# A helical minibinder against 6-carboxy-5,6,7,8-tetrahydropterin synthase

The surface this minibinder covers on bacterial 6-carboxy-5,6,7,8-tetrahydropterin synthase is a floor of strands bearing small side chains, bordered by loops that present a leucine, a tyrosine and histidines. Charged residues line the rim.

Target sequence: MENTMYELMVRSNFAAAHQLREIGGSCEQLHGHTWKVEVFLQGEELEEKGILMDFRKVRSIVKKRIDKLDHHYLNDVLEGMNPTTENLARYLFEKLQESICSEGAKLSKIRVWESDDACVSYEKPYLVSGISYLEKKKKKKKA

Starting binder, 91 residues: NLIEEATREIMRELFREEREFEAEDAESDLSEEEADRRAERRFRRIYERAERRLRAAGGVSEAEIERLRRQFERVIAWMLEDRRRRRRERQ

Backbone model:
Amino acid sequence: MENTMYELMVRSNFAAAHQLREIGGSCEQLHGHTWKVEVFLQGEELEEKGILMDFRKVRSIVKKRIDKLDHHYLNDVLEGMNPTTENLARYLFEKLQESICSEGAKLSKIRVWESDDACVSYEKPYLVSGISYLEKKKKKKKA
Amino acid sequence: NLIEEATREIMRELFREEREFEAEDAESDLSEEEADRRAERRFRRIYERAERRLRAAGGVSEAEIERLRRQFERVIAWMLEDRRRRRRERQ
């Protein structure tokens, strides 16, 4: 009960090329890749209409960011970062965090699928509501 | 180095061309097969022009050029497969 949250997920994909220079073997070769991205939002409270956040709005924000990767050379787009799946997940989290704003919902996790069988997730600790929620209860009881 | 610079330039040109094809395909009377043959010819032309410039500049071995060519043969094949996959997903 005290840690009940809603979780909203939207999925997107894009096709891009990359070349990993610091990893040997086949990963150093230039190749194309289809990436699947899952974007997770969490919140405890719904808006007046009973929704966490409008799916159409979330999909639009995600699409605008994904379109900057789709049919691009990721080594150019992620300047200063080796375009690994890990760095892509972090990049997407940081860029989408600025764009996804709601009073009751916050970006909690980006998951990027390198293949049908393998993925990397990136999340930030400040969205661990249980810890923050418990600390808020402690302050109110003592006050 | 010259290979890294060529790779970036070729990739930028290939993907710029592919983005333009999506718009052109939406407005053209070409069949899917005709559109793909046109795309392949343009992709290969982009690569071949860049290879000629690389050879003219000097300082790159034939082994390095052959590796680059093989990489771009694979990339172009993947781009054509990606075009077909996107069509299937829209159906």
């Amino acid at each position: 009960m005290e840690n009940t949250m809603y979780e909203l997920m939207v999925r997107s994909n894009f096709a891009a090329a990359h070349q990993l220079r610091e990893i040997g073997g086949s990963c150093e070769q230039l190749h194309g890749h289809t990436w699947k991205v899952e974007v997770f939002l969490q919140g405890e409270e719904l808006e007046e209409k009973g929704i966490l956040m409008d799916f159409r709005k979330v999909r639009s924000i995600v699409k605008k960011r994904i379109d900057k990767l789709d049919h691009h050379y990721l080594n150019d787009v992620l300047e200063g970062m080796n375009p690994t799946t890990e760095n892509l997940a972090r990049y997407l989290f940081e860029k989408l965090q600025e764009s996804i704003c709601s009073e009751g919902a916050k970006l909690s996790k980006i998951r990027v699928w390198e293949s049908d069988d393998a993925c990397v997730s990136y999340e930030k600790p400040y969205l661990v509501s249980g810890i923050s929620y418990l600390e808020k209860k402690k302050k109110k009881k003592k006050a | 180095n010259l290979i890294e610079e060529a790779t970036r330039e070729i990739m930028r040109e290939l993907f710029r061309e592919e983005r333009e094809f999506e718009a052109e395909d939406a407005e053209s009377d070409l069949s899917e097969e005709e559109a793909d043959r046109r795309a392949e010819r343009r992709f290969r032309r982009i690569y071949e022009r860049a290879e000629r410039r690389l050879r003219a500049a000097g300082g790159v071995s034939e082994a390095e050029i052959e590796r680059l060519r093989r990489q771009f043969e694979r990339v172009i094949a993947w781009m054509l497969e990606d075009r077909r996959r996107r069509r299937r997903e829209r159906q």

The binder meets this surface with helices 1 and 3. Every structure here is modeled, and every verdict on binding is a prediction from those models rather than a measurement. Each variant is built on and compared with the reference, meaning the best design so far.

## The faces of helices 1 and 3

With R8E, M11R and D82E, predicted binding suffers badly, and no reliable complex emerges. In the reference, binder Arg8 pairs with target Asp76, Met11 lies against target Ala17, Leu30 and Tyr73, and Asp82 hydrogen-bonds to target His71. Facing an aspartate with a glutamate and putting charge into a nonpolar patch are both plausible costs, though they cannot be separated here.

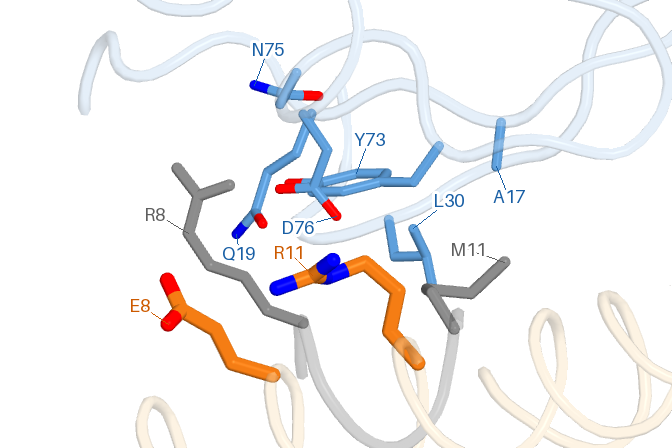
M11R and R8E near target Leu30, Tyr73 and Asp76, with old side chains gray, new ones orange and target residues blue. Throughout, dashed lines are the polar contacts of just the one model drawn; the text goes by what most predictions agree on, which may be fewer bonds.

Predicted affinity for the Q71T, F72A and D82P variant drops steeply. Binder Gln71 and Phe72 both rest on target Leu30, so shortening them probably removes packing, while proline at 82 cannot keep the hydrogen bond to target His71 and may distort helix 3. The model cannot place this binder with confidence.

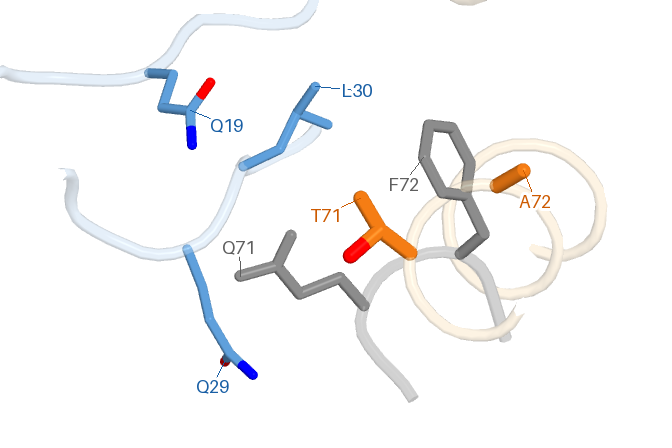
Q71T and F72A beside target Gln29 and Leu30.

M11V alone makes the modeled binder less sticky toward the target. The shorter valine on helix 1 keeps target Leu30 and Tyr73 but no longer reaches Ala17. Binder Phe15 also loses target Tyr73, and binder Asp82 its hydrogen bond, suggesting a looser fit in this setting.

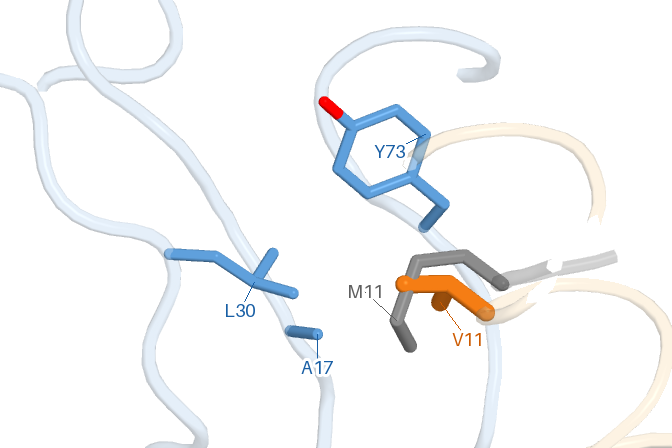
M11V among target Ala17, Leu30 and Tyr73.

As for M11D, F15M and R86P, computed binding suffers heavily, with no dependable docking. Binder Phe15 normally spans target Ala16, Ala17, His71, His72 and Tyr73, and binder Arg86 pairs with target Asp70. The missing ring, a carboxylate at the nonpolar position 11 and a proline in helix 3 could each contribute.

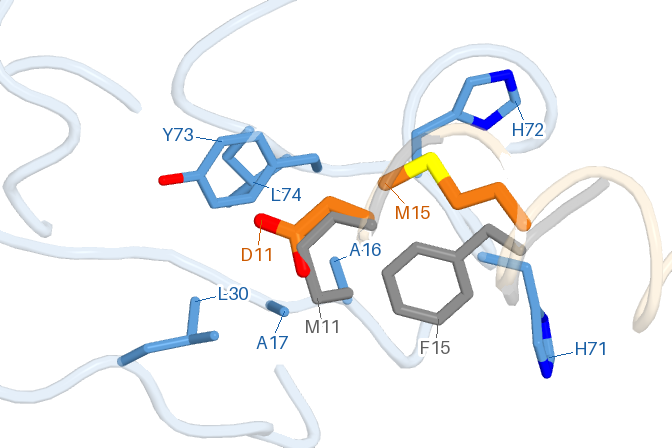
F15M and M11D laid onto the earlier design's pose, near target Ala17, Leu30, His71 and Tyr73.

## The loop from target Gln19 to Leu30

Predicted affinity for the E4L variant goes down. Binder Glu4, near the start of helix 1, forms a salt bridge with target Arg21, whereas leucine only grazes target Gln19 and Glu28. Binder Phe15 also loses target Tyr73, so the cost may extend beyond the charge pair.

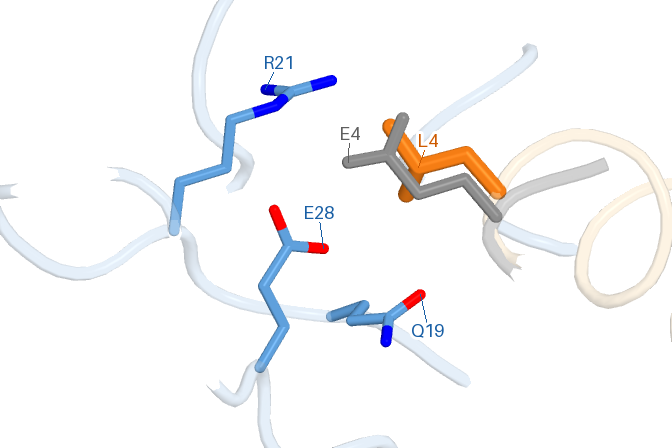
E4L with target Gln19, Arg21 and Glu28.

V75F is predicted to make the binder stickier. Valine at this helix 3 position reaches only target Leu30, while phenylalanine also covers Ala17 and Gly32, probably filling the room above these small residues. Binder Gln71 gains a hydrogen bond to the target Leu30 backbone, although binder Thr7, Met11 and Glu18 give up some packing. V75F is carried forward in the new reference.

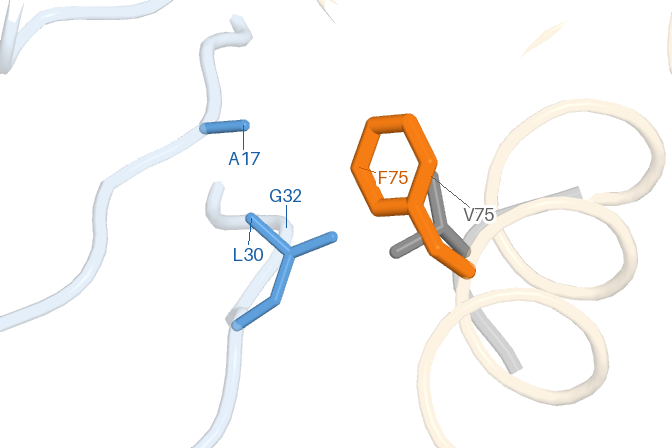
V75F against target Ala17, Leu30 and Gly32.

## Around target His71 and Tyr73

With F15D, R19Y and R67I, expected binding suffers severely, and the model finds no convincing arrangement. On helix 1, aspartate replaces the ring lying across the target's alanines and histidines, and tyrosine replaces an arginine that hydrogen-bonds to the target His71 backbone. Binder Arg67, on helix 3, has no stable contact to lose.

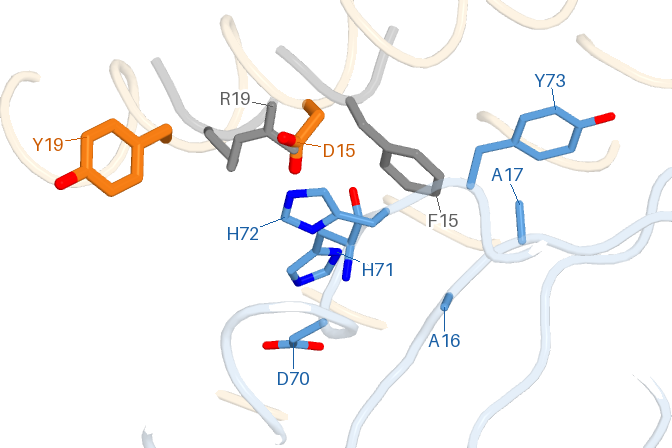
F15D and R19Y near target Ala16, Ala17, His71 and His72.

Predicted affinity for F15E alone falls sharply, again without a trustworthy complex. This isolates binder position 15. Glutamate probably fails to replace the ring's broad packing, and it would also have to shed water from its charge to occupy the site.

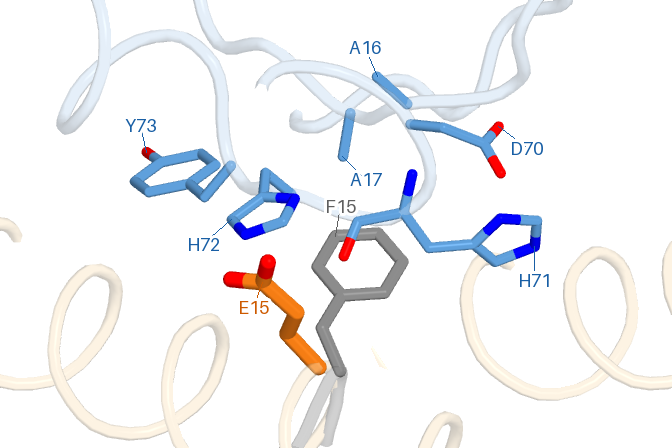
F15E laid onto the earlier design's pose, near target Ala17, Asp70, His71 and His72.

Together, E4A, R85Y and R86A leave the modeled binder far less sticky. Binder Glu4 loses its salt bridge to target Arg21. Near the end of helix 3, Arg85 loses a glancing touch on target Thr34, and Arg86 its packing on target His71. None of the replacements holds a steady contact, suggesting that these edge positions matter collectively.

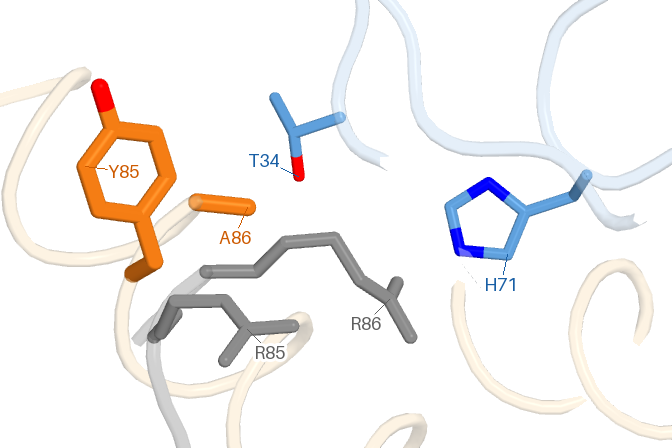
R85Y and R86A beside target Thr34 and His71.

In the case of M11N, predicted binding suffers greatly, and no bound position is assigned with confidence. Binder Met11 sits against target Leu30 and Tyr73. Asparagine's short, polar amide likely finds too few hydrogen-bond partners in this greasy spot.

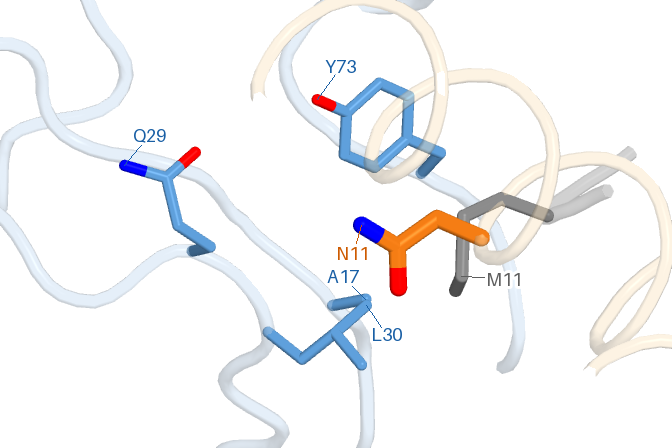
M11N near target Ala17, Leu30 and Tyr73.

Predicted affinity for R19I goes down. Binder Arg19 reaches the backbone of target His71, while isoleucine makes no lasting contact. It has neither the length nor a side-chain donor for that hydrogen bond, which probably explains the loss.

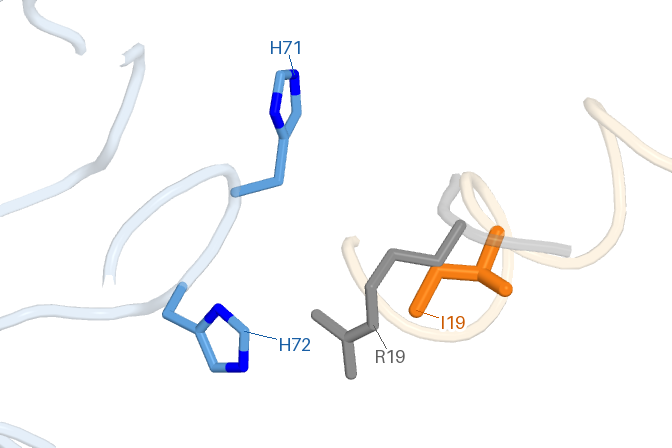
R19I beside target His71 and His72.

## The strand floor

M11I, W78N and R86K render the binder much less sticky in the prediction. Binder Ile11 keeps target Leu30 and Tyr73 and adds Ala17. On helix 3, however, Trp78 covers target Ala15, Gly32 and His33, whereas asparagine merely brushes His31 and Gly32, and Lys86 lets go of target His71. Binder Arg19 and Gln71 also lose their hydrogen bonds to the target backbone. Uncovering the floor is a likely cause, though it is not isolated.

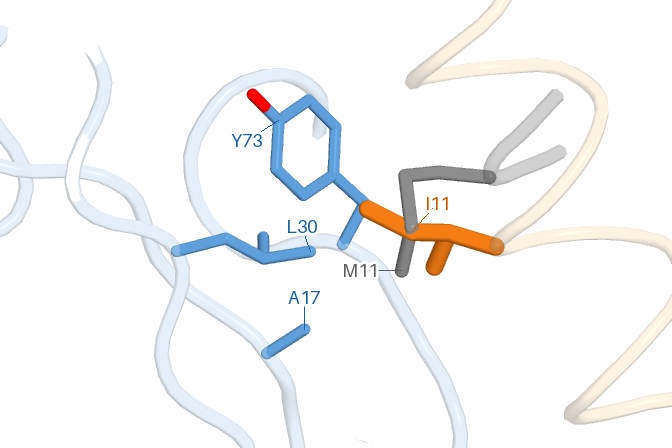
M11I among target Ala17, Leu30 and Tyr73.

With T7I, M11V and W78F, predicted binding improves. Binder Ile7 packs against target Gln19 and Leu30, where threonine only skimmed the surface. Val11 contacts target Ala17 and Leu30, and Phe78 keeps tryptophan's partners, target Ala15, Gly32 and His33. M11V was unfavorable alone in the starting design, so its larger neighbors Ile7 and Phe75 may now compensate, or other gains may outweigh its cost. No single mutation can take the credit, and all three join V75F in the reference.

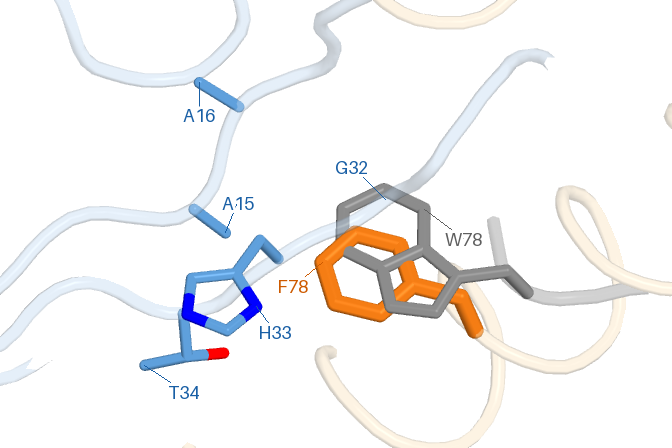
W78F over target Ala15, Gly32 and His33.

## The rim

Predicted affinity for E22Q stays about the same. Either side chain at this helix 1 position only just reaches target His71, so removing the charge presumably changes little.

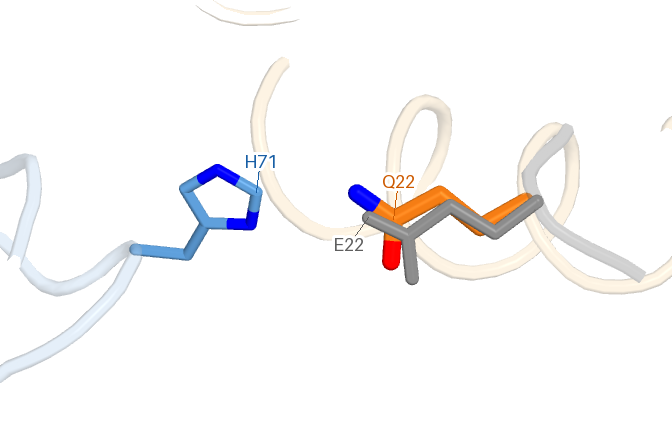
E22Q near target His71.

E4L, tried on this reference, leaves the modeled binder about as sticky as before. The salt bridge to target Arg21 goes again, but leucine now settles against target Cys27. That contact may offset the loss, which would explain the difference from the earlier attempt. The reference keeps Glu4.

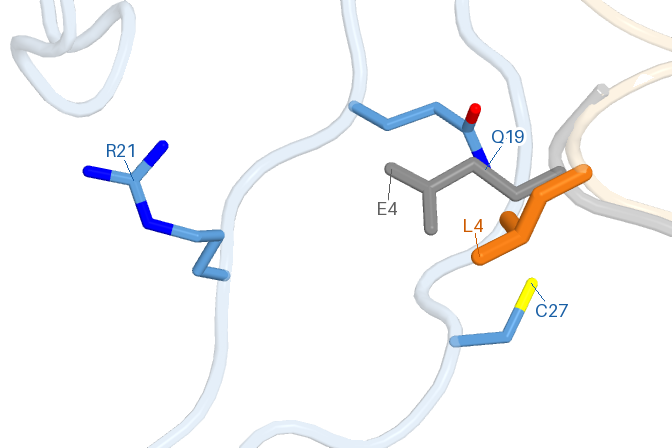
E4L with target Gln19, Arg21 and Cys27.

## The binder's aromatic center and its polar neighbors

As for F15L, R19N and E89K, computed binding suffers badly. Binder Leu15 touches target His71, His72 and Tyr73 but misses the strand residues Ala16 and Ala17. Position 19 only grazes target His71 before and after, and Lys89 on helix 3 gains a hydrogen bond to the target Asn13 backbone. That gain apparently cannot cover the losses, which include binder Arg8's salt bridge to target Asp76.

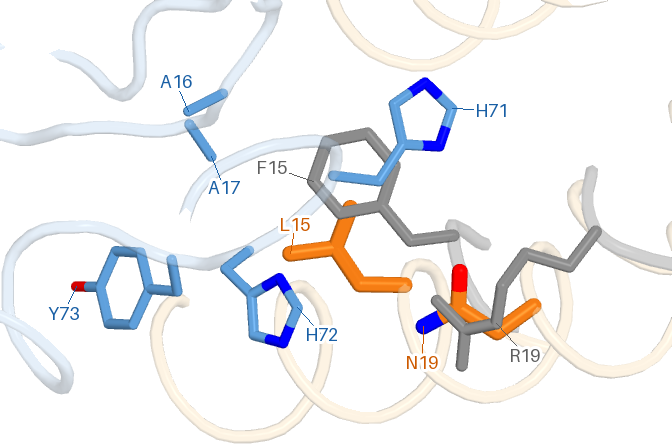
F15L and R19N near target Ala16, Ala17, His71 and Tyr73.

Predicted affinity for the R8K, F78M and D82N variant plunges, leaving no reliable complex to inspect. In the reference, binder Arg8 lies on target Tyr73 and pairs with Asp76, Phe78 covers the floor, and Asp82 hydrogen-bonds to target His71. The swaps look mild, but they remove a guanidinium group, a flat ring and a negative charge, and the contacts cannot tell us which matters most.

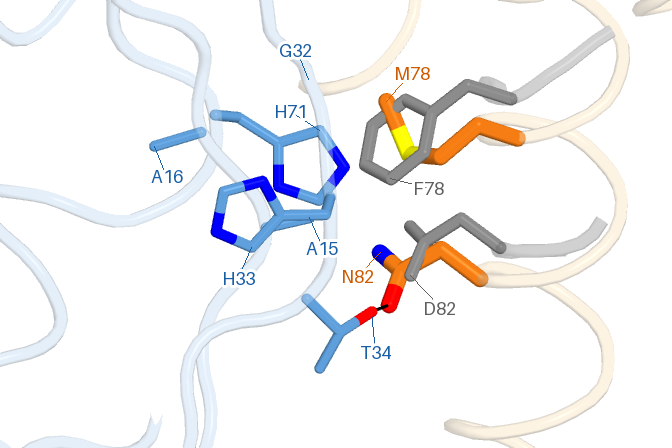
F78M and D82N near target Ala15, Gly32, His33 and His71.

## The whole interface

The best design carries T7I, M11V, V75F and W78F, and is predicted to bind far better than the start.

Final sequence: NLIEEAIREIVRELFREEREFEAEDAESDLSEEEADRRAERRFRRIYERAERRLRAAGGVSEAEIERLRRQFERFIAFMLEDRRRRRRERQ

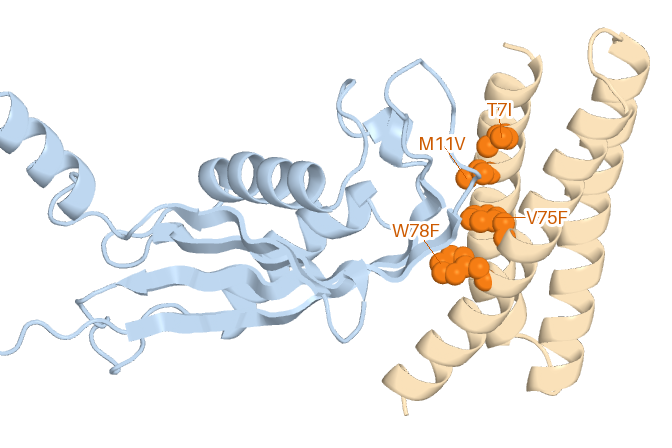
The final complex, with the target pale blue, the binder pale orange and side chains that differ from the start as orange spheres.

The predictions favor aromatic rings at binder positions 15, 75 and 78, covering the target's small strand residues and neighboring histidines. Around target Leu30 they favor nonpolar packing from binder Ile7, Val11 and Phe72, with Gln71 bonding to the target backbone. Position 11 does best when hydrophobic, though its preferred size may depend on its neighbors.

At the edges, the favored design pairs binder Arg8 and Arg12 with target Asp76, binder Arg86 with target Asp70, and binder Asp82 with target His71. Binder position 22 tolerates glutamine, and position 4 tolerates leucine only in some settings.

The models argue against charged or small polar residues at binder positions 11 and 15, and against removing a polar contact with nothing to replace it. Giving up the ring at 78 and putting proline into helix 3 also look worth avoiding, although both appear only alongside other mutations.